Designing a nanobody against a type-4 uracil-DNA glycosylase

The target is a type-4 uracil-DNA glycosylase from Bacillota, a repair enzyme that removes uracil from DNA. Its sequence is: MKEQELQKLNNKILEEHKDKEIVLGDGTVDSSIILVGEAPGANEVKLKKPFVGQAGKHLEEFLDILELQRKELYITNTVKFRPTRISKKTGRKINRAPSKKAIESFKEYLLTEIDIIKPDFIVTLGNIPLKTLVEDSNVKIGELHGKLQKVCINNKEYILFPLYHPAAVIYRKELKEVYYNDLYKLKEVLKKKVY

The site spans helices, strands and loops, including the target's C-terminal tail, and mixes hydrophobic side chains with lysines and acidic residues.

The binder starts as this nanobody: QVQLQESGGGLVQAGGSLRLSCAASGYTDSIIKTGWYRQAPGKEREFVAAIFRRGLTFYADSVKGRFTISRDNAKNTVYLQMNSLKPEDTAVYYCAAFVNGDDLRDYWGQGTQVTVSS

Structures and outcomes here are computed rather than measured, so every effect on binding is a prediction. Each step alters the baseline, the best design so far, and is compared with it. Residues are numbered sequentially along each chain, without an antibody numbering scheme.

1. What happens when the binder's Gly101, in CDR3, changes to Phe? Predicted binding is much weaker. The glycine's backbone hydrogen-bonds to target Lys150, and the variant has no reliable bound arrangement. The loop may need glycine's flexibility or small size.

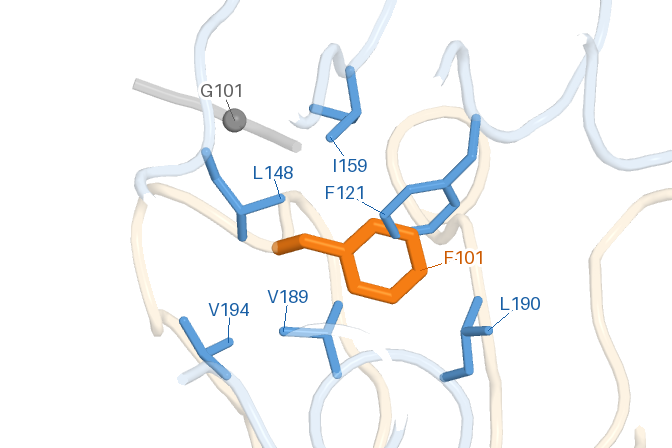
Gly101 to Phe, overlaid on the earlier pose near target Phe121 and Ile159, with the old residue gray, the new orange and the target blue. Throughout, dashed lines are the polar contacts of just the one model drawn; only those that persist from model to model count as bonds in the text.

2. What about Phe52 to Tyr in CDR2, with Gly101 to Ser and Leu104 to Tyr in CDR3? These give much weaker predicted binding. In the baseline, Phe52 rests against target Phe121 and Leu190, and Leu104 against target Leu148 and Ile159. Hydroxyls may suit these greasy surfaces poorly, but glycine is also lost, and the variant cannot be placed with confidence.

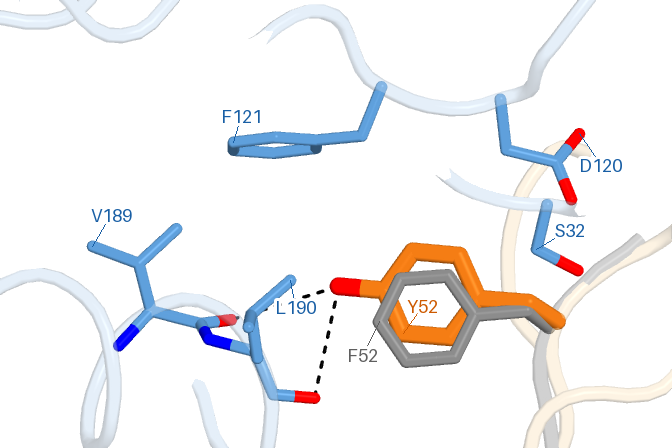
Phe52 to Tyr, with target Asp120, Phe121 and Leu190.

3. How does CDR3 respond to Phe98 to Val, Leu104 to Ile and Arg105 to Val? Predicted binding becomes much weaker. Valine may be too short to replace Phe98 against target Phe121 and Val194, while Arg105 has little contact to lose. No dependable pose is available to separate the effects.

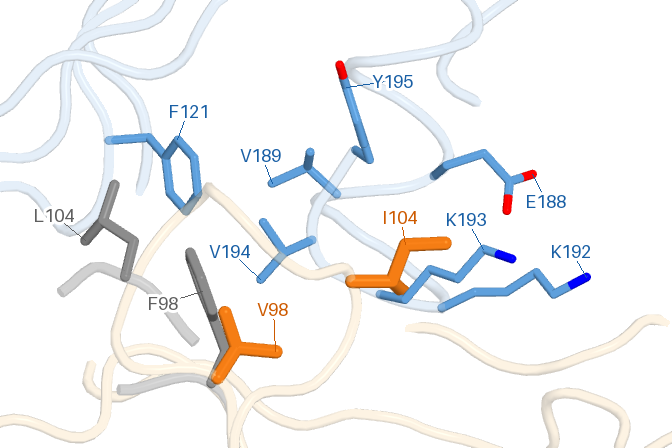
Leu104 to Ile and Phe98 to Val, overlaid on the earlier pose near target Phe121 and Val194.

4. What follows from Lys33 to Arg in CDR1 and Asn100 to Arg in CDR3? Predicted binding is weaker. Lys33 hydrogen-bonds to the target backbone at Val189 and Leu190, and Asn100 to target Lys150. An arginine near that lysine could be repelled, though the new contacts are uncertain.

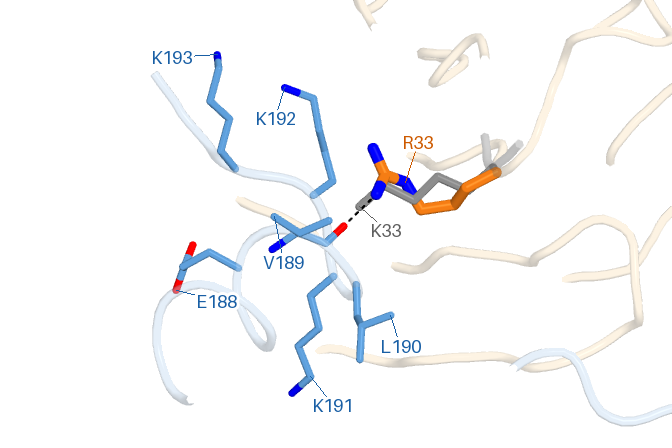
Lys33 to Arg, with target Val189, Leu190 and Lys191.

5. What does Arg53 to Gly do in CDR2? It makes predicted binding stronger, and this design becomes the baseline. Arginine forms a salt bridge with target Asp120 but sits near the like charge of target Lys156. Glycine instead hydrogen-bonds to Asp120 through its backbone, and its flexibility may help the loop settle. Elsewhere, the binder's Tyr37 and Trp108 replace Phe98 against target Val194.

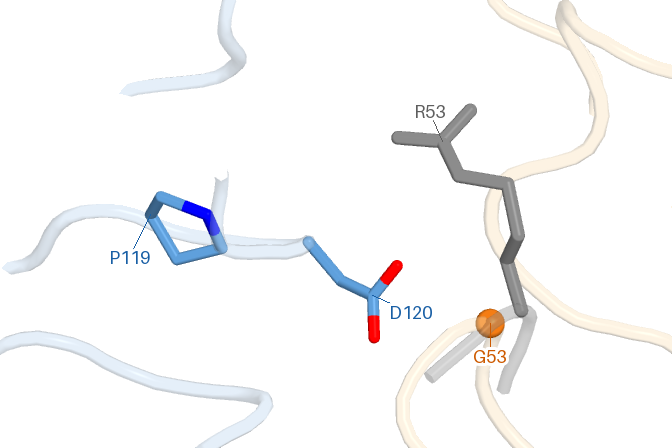
Arg53 to Gly, with target Pro119 and Asp120.

6. Do Phe98 to Leu and Asn100 to Val in CDR3 make a difference? Predicted binding is about the same, and the baseline stays. Leu98 reaches target Tyr195, while Val100 trades a hydrogen bond to target Lys150 for packing against it. The binder's Leu104 loses that lysine, so gains and losses may cancel.

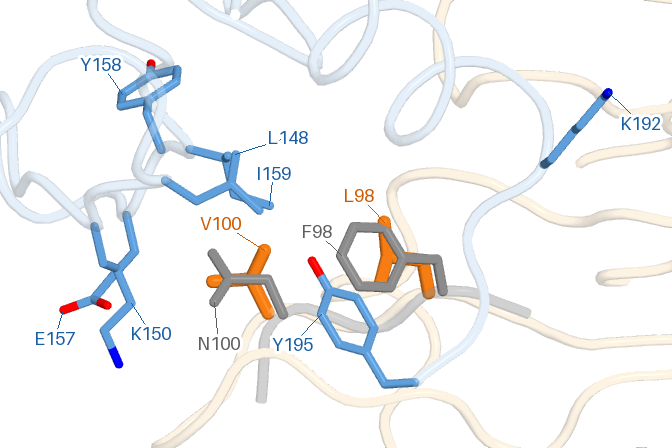
Asn100 to Val and Phe98 to Leu, with target Lys150, Ile159 and Tyr195.

7. How do Phe52 to Leu and Arg54 to Lys fare in CDR2? Predicted binding is stronger, and both are carried forward. Leu52 gives up target Leu190 for Ser32 and Phe121, staying against Asp120. Lys54 adds hydrogen bonds to the target backbone at Val29 and Ile117, whose carbonyls are natural partners for its amino group. Either change could account for the gain.

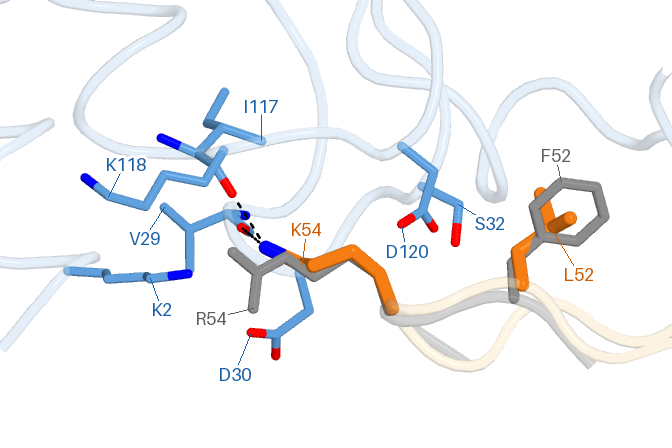
Arg54 to Lys and Phe52 to Leu, with target Val29, Ser32, Ile117 and Asp120.

8. What comes of Asp103 to Ser in CDR3? Predicted binding is essentially unchanged, and Asp103 stays. Both residues only graze target Lys150, so the negative charge appears to contribute little.

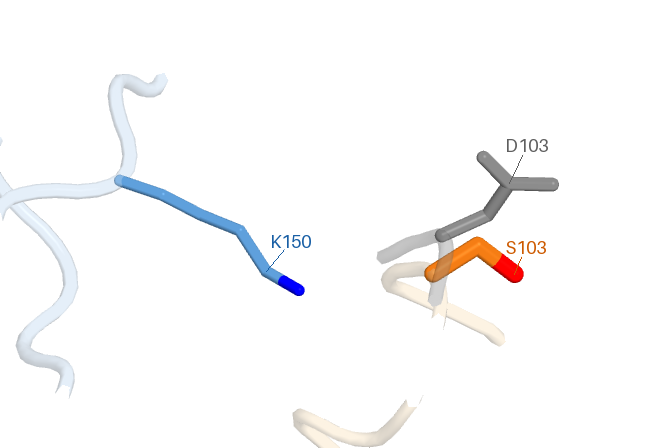
Asp103 to Ser, with target Lys150.

9. What if Gly53 to Arg in CDR2 accompanies Phe98 to Leu in CDR3? The result is weaker predicted binding. Arg53 regains its salt bridge with target Asp120, but Leu98 loses the ring's packing on target Phe121 and only brushes the tail. Losing either the glycine or the ring could be responsible.

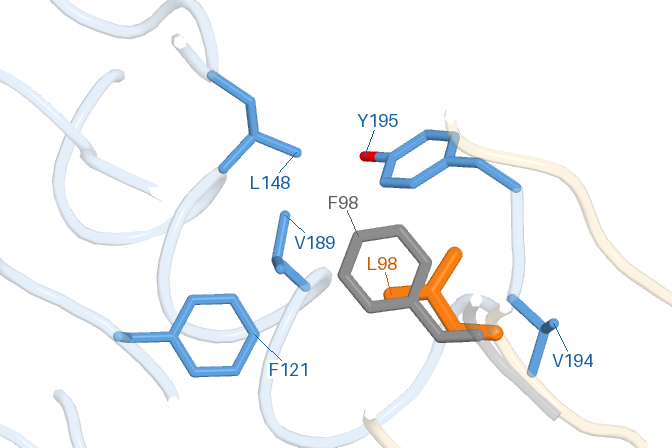
Phe98 to Leu, with target Phe121, Val194 and Tyr195.

10. Where does Lys54 to Asn in CDR2 lead, with Asn100 to Phe and Asp106 to Glu in CDR3? Predicted binding is weaker. The shorter Asn54 bonds to the target backbone at Ser31 and Lys118 instead of Val29 and Ile117. Phe100 gains target Leu148 but loses the hydrogen bond to Lys150, and Glu106 shifts from target Val194 to Tyr195. The binder's Ile32 and Phe98 both leave target Phe121, which may be part of the cost.

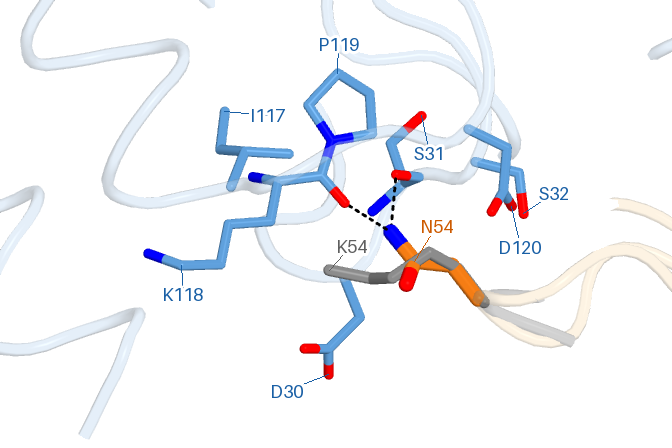
Lys54 to Asn, with target Ser31, Lys118 and Asp120.

11. Does Asp102 to Gln in CDR3 matter? Predicted binding holds roughly level, so the baseline stands. The hydrogen bond to target Lys150 comes from the binder's backbone, and either residue can supply it.

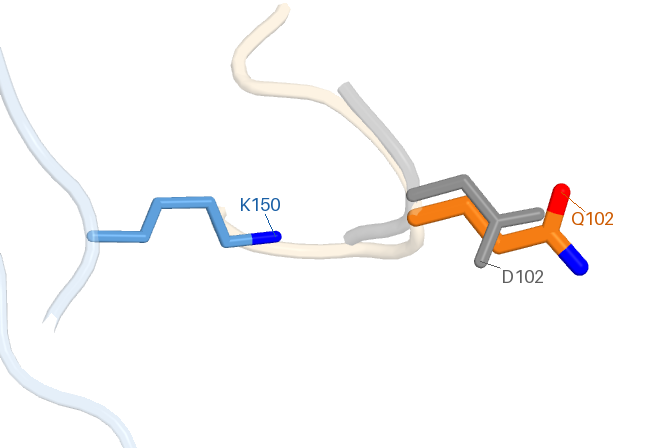
Asp102 to Gln, with target Lys150.

12. What is the effect of Gly53 to Arg and Lys54 to Arg in CDR2, plus Asn100 to Leu in CDR3? They make predicted binding weaker. The arginines form salt bridges with target Asp120 and Asp30, and Leu100 extends to target Glu157 and Tyr158. However, hydrogen bonds to target Ile117 and Lys150 disappear. Surface salt bridges compete with water and may not repay those losses.

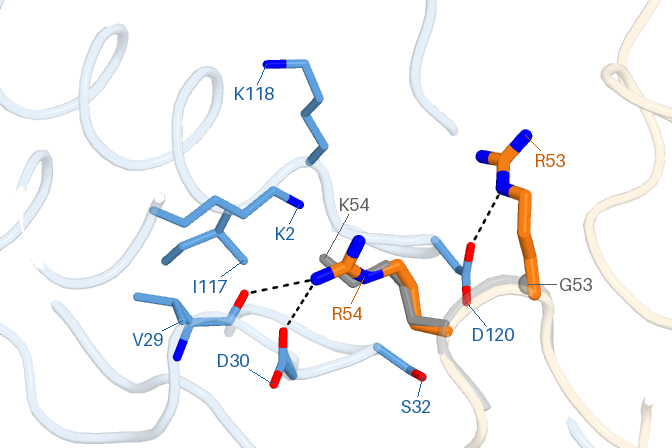
Lys54 to Arg and Gly53 to Arg, with target Asp30, Ile117 and Asp120.

13. How about Leu52 to Tyr and Phe58 to Met in CDR2, with Arg105 to Tyr in CDR3? Predicted binding is much weaker. Tyr52 bonds to the backbone of target Leu190 but leaves Ser32 and Phe121. Met58 keeps the same partners, and binder position 105 has no lasting contact either way. Tyr52, also present in step 2, is a suspect but is never tested alone.

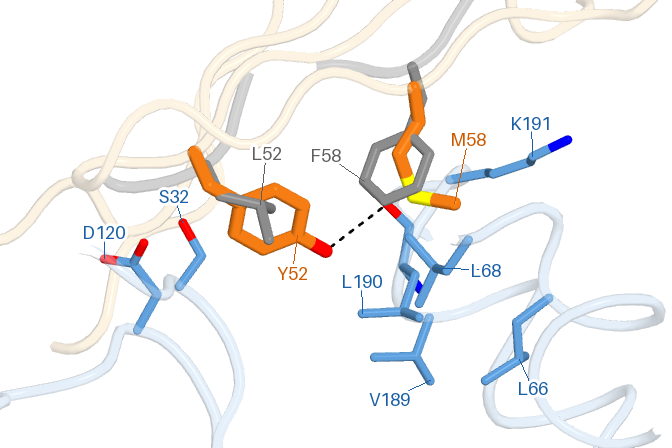
Leu52 to Tyr and Phe58 to Met, with target Leu68, Asp120 and Leu190.

14. What do Asn100 to Val, Leu104 to Ile and Asp106 to Glu do together in CDR3? Predicted binding is stronger, and all three join the baseline. Val100 gives up a hydrogen bond and lies against target Lys150, Glu157 and Ile159. Ile104 exchanges target Leu148 and Lys150 for Tyr195, while Glu106 only skims the tail. The binder's Phe98 leaves target Val194 and gains Ile159 and Tyr195, suggesting a better hydrophobic fit. Each change also appears in an earlier step that brings no gain, so context probably matters.

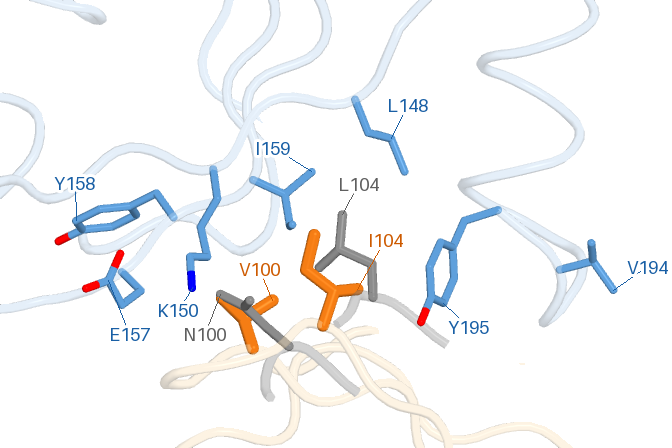
Asn100 to Val and Leu104 to Ile, with target Lys150, Glu157, Ile159 and Tyr195.

15. What happens with Lys54 to Arg in CDR2 and Val100 to Leu in CDR3? Weaker predicted binding follows. Arg54 swaps the hydrogen bond to target Ile117 for a salt bridge with Asp30, and Leu100 adds target Tyr158. The binder's Ile32 and Phe98 both lose target Phe121, suggesting that the longer side chains disturb packing elsewhere.

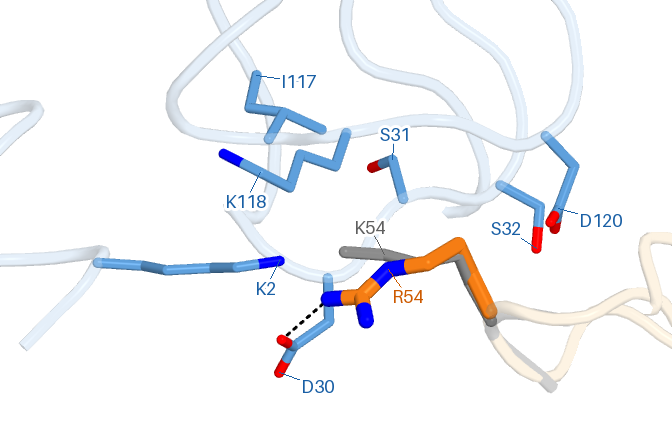
Lys54 to Arg, with target Asp30, Ile117 and Asp120.

16. How does Gly53 to Arg in CDR2 combine with Val100 to Leu and Gly101 to Leu in CDR3? Predicted binding comes out weaker. The salt bridge to target Asp120 returns and Leu100 reaches target Tyr158, but Leu101 loses the backbone hydrogen bond to target Lys150. Together with steps 1 and 5, this suggests that the glycines help their loops fit.

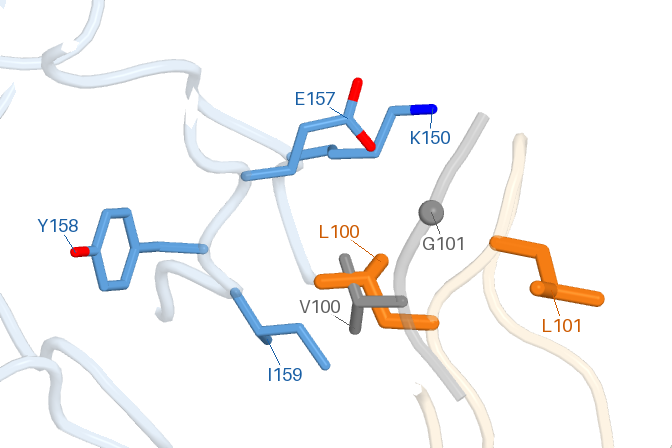
Val100 to Leu and Gly101 to Leu, with target Lys150, Tyr158 and Ile159.

17. What results from Ile32 to Phe in CDR1 and Asp102 to Asn in CDR3? Predicted binding is much weaker. Both positions keep their partners, but the binder's Phe98 loses target Phe121 and Ile159, the surface Phe32 occupies. The new ring may crowd it out. The tolerance of position 102 in step 11 supports that reading without proving it.

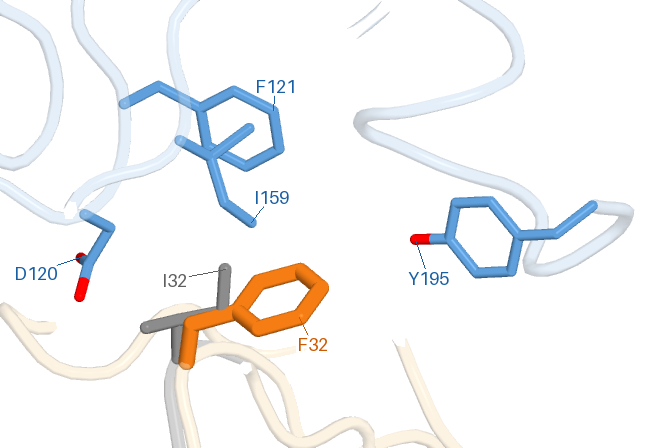
Ile32 to Phe, with target Phe121 and Ile159.

18. What about Lys54 to Arg in CDR2 with Val100 to Glu in CDR3? This pair gives much weaker predicted binding. No trustworthy pose emerges, so the new contacts are unknown. Glu100 would put a negative charge where valine meets target Glu157 and Ile159, which could explain a larger loss than in step 15.

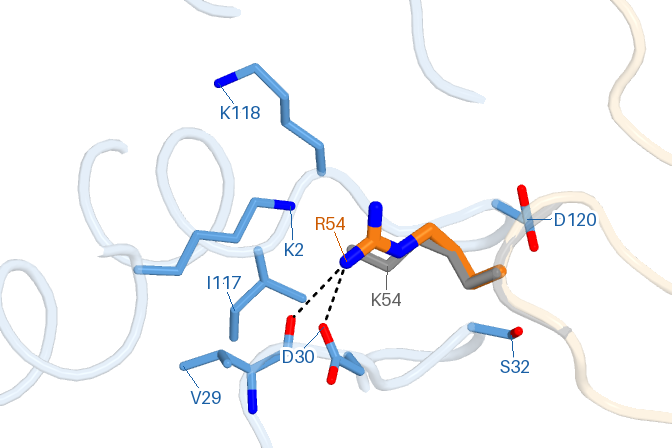
Lys54 to Arg, with target Asp30, Ser32 and Asp120.

The best design overall comes from step 14, with much stronger predicted binding than the start. It carries Phe52 to Leu, Arg53 to Gly, Arg54 to Lys, Asn100 to Val, Leu104 to Ile and Asp106 to Glu: QVQLQESGGGLVQAGGSLRLSCAASGYTDSIIKTGWYRQAPGKEREFVAAILGKGLTFYADSVKGRFTISRDNAKNTVYLQMNSLKPEDTAVYYCAAFVVGDDIREYWGQGTQVTVSS

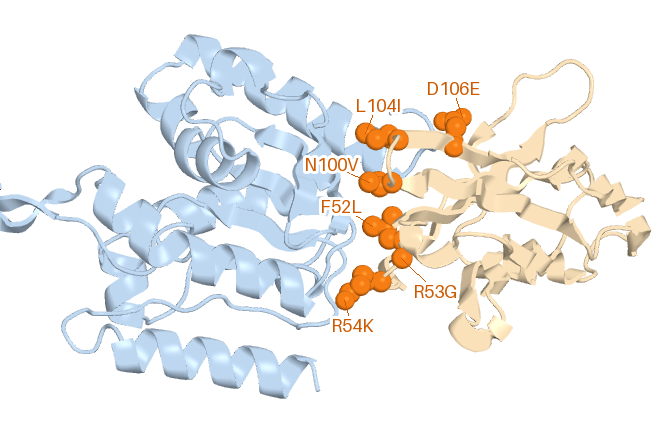
The final complex, with the target pale blue, the binder pale orange and side chains that differ from the start as orange spheres.

What does this target want from a binder? The predictions favor hydrophobic cover over target Phe121, Ile159 and Tyr195, shared among the binder's Ile32, Leu52, Phe98, Val100 and Ile104. In CDR2, they favor Gly53 bonding to target Asp120 and Lys54 reaching the target backbone, with Leu56 and Phe58 against target Leu68. In CDR3, they favor Gly101 and backbone hydrogen bonds to target Lys150, while positions 102 and 103 tolerate the polar replacements tried alone.

The predictions disfavor Arg53 and Phe101 in the binder. Combined changes also argue, less directly, against Phe32, Tyr52, Arg54 and a charge at position 100. Added salt bridges repeatedly accompany weaker predicted binding, so well-sized side chains and backbone hydrogen bonds look like the better guide at this site.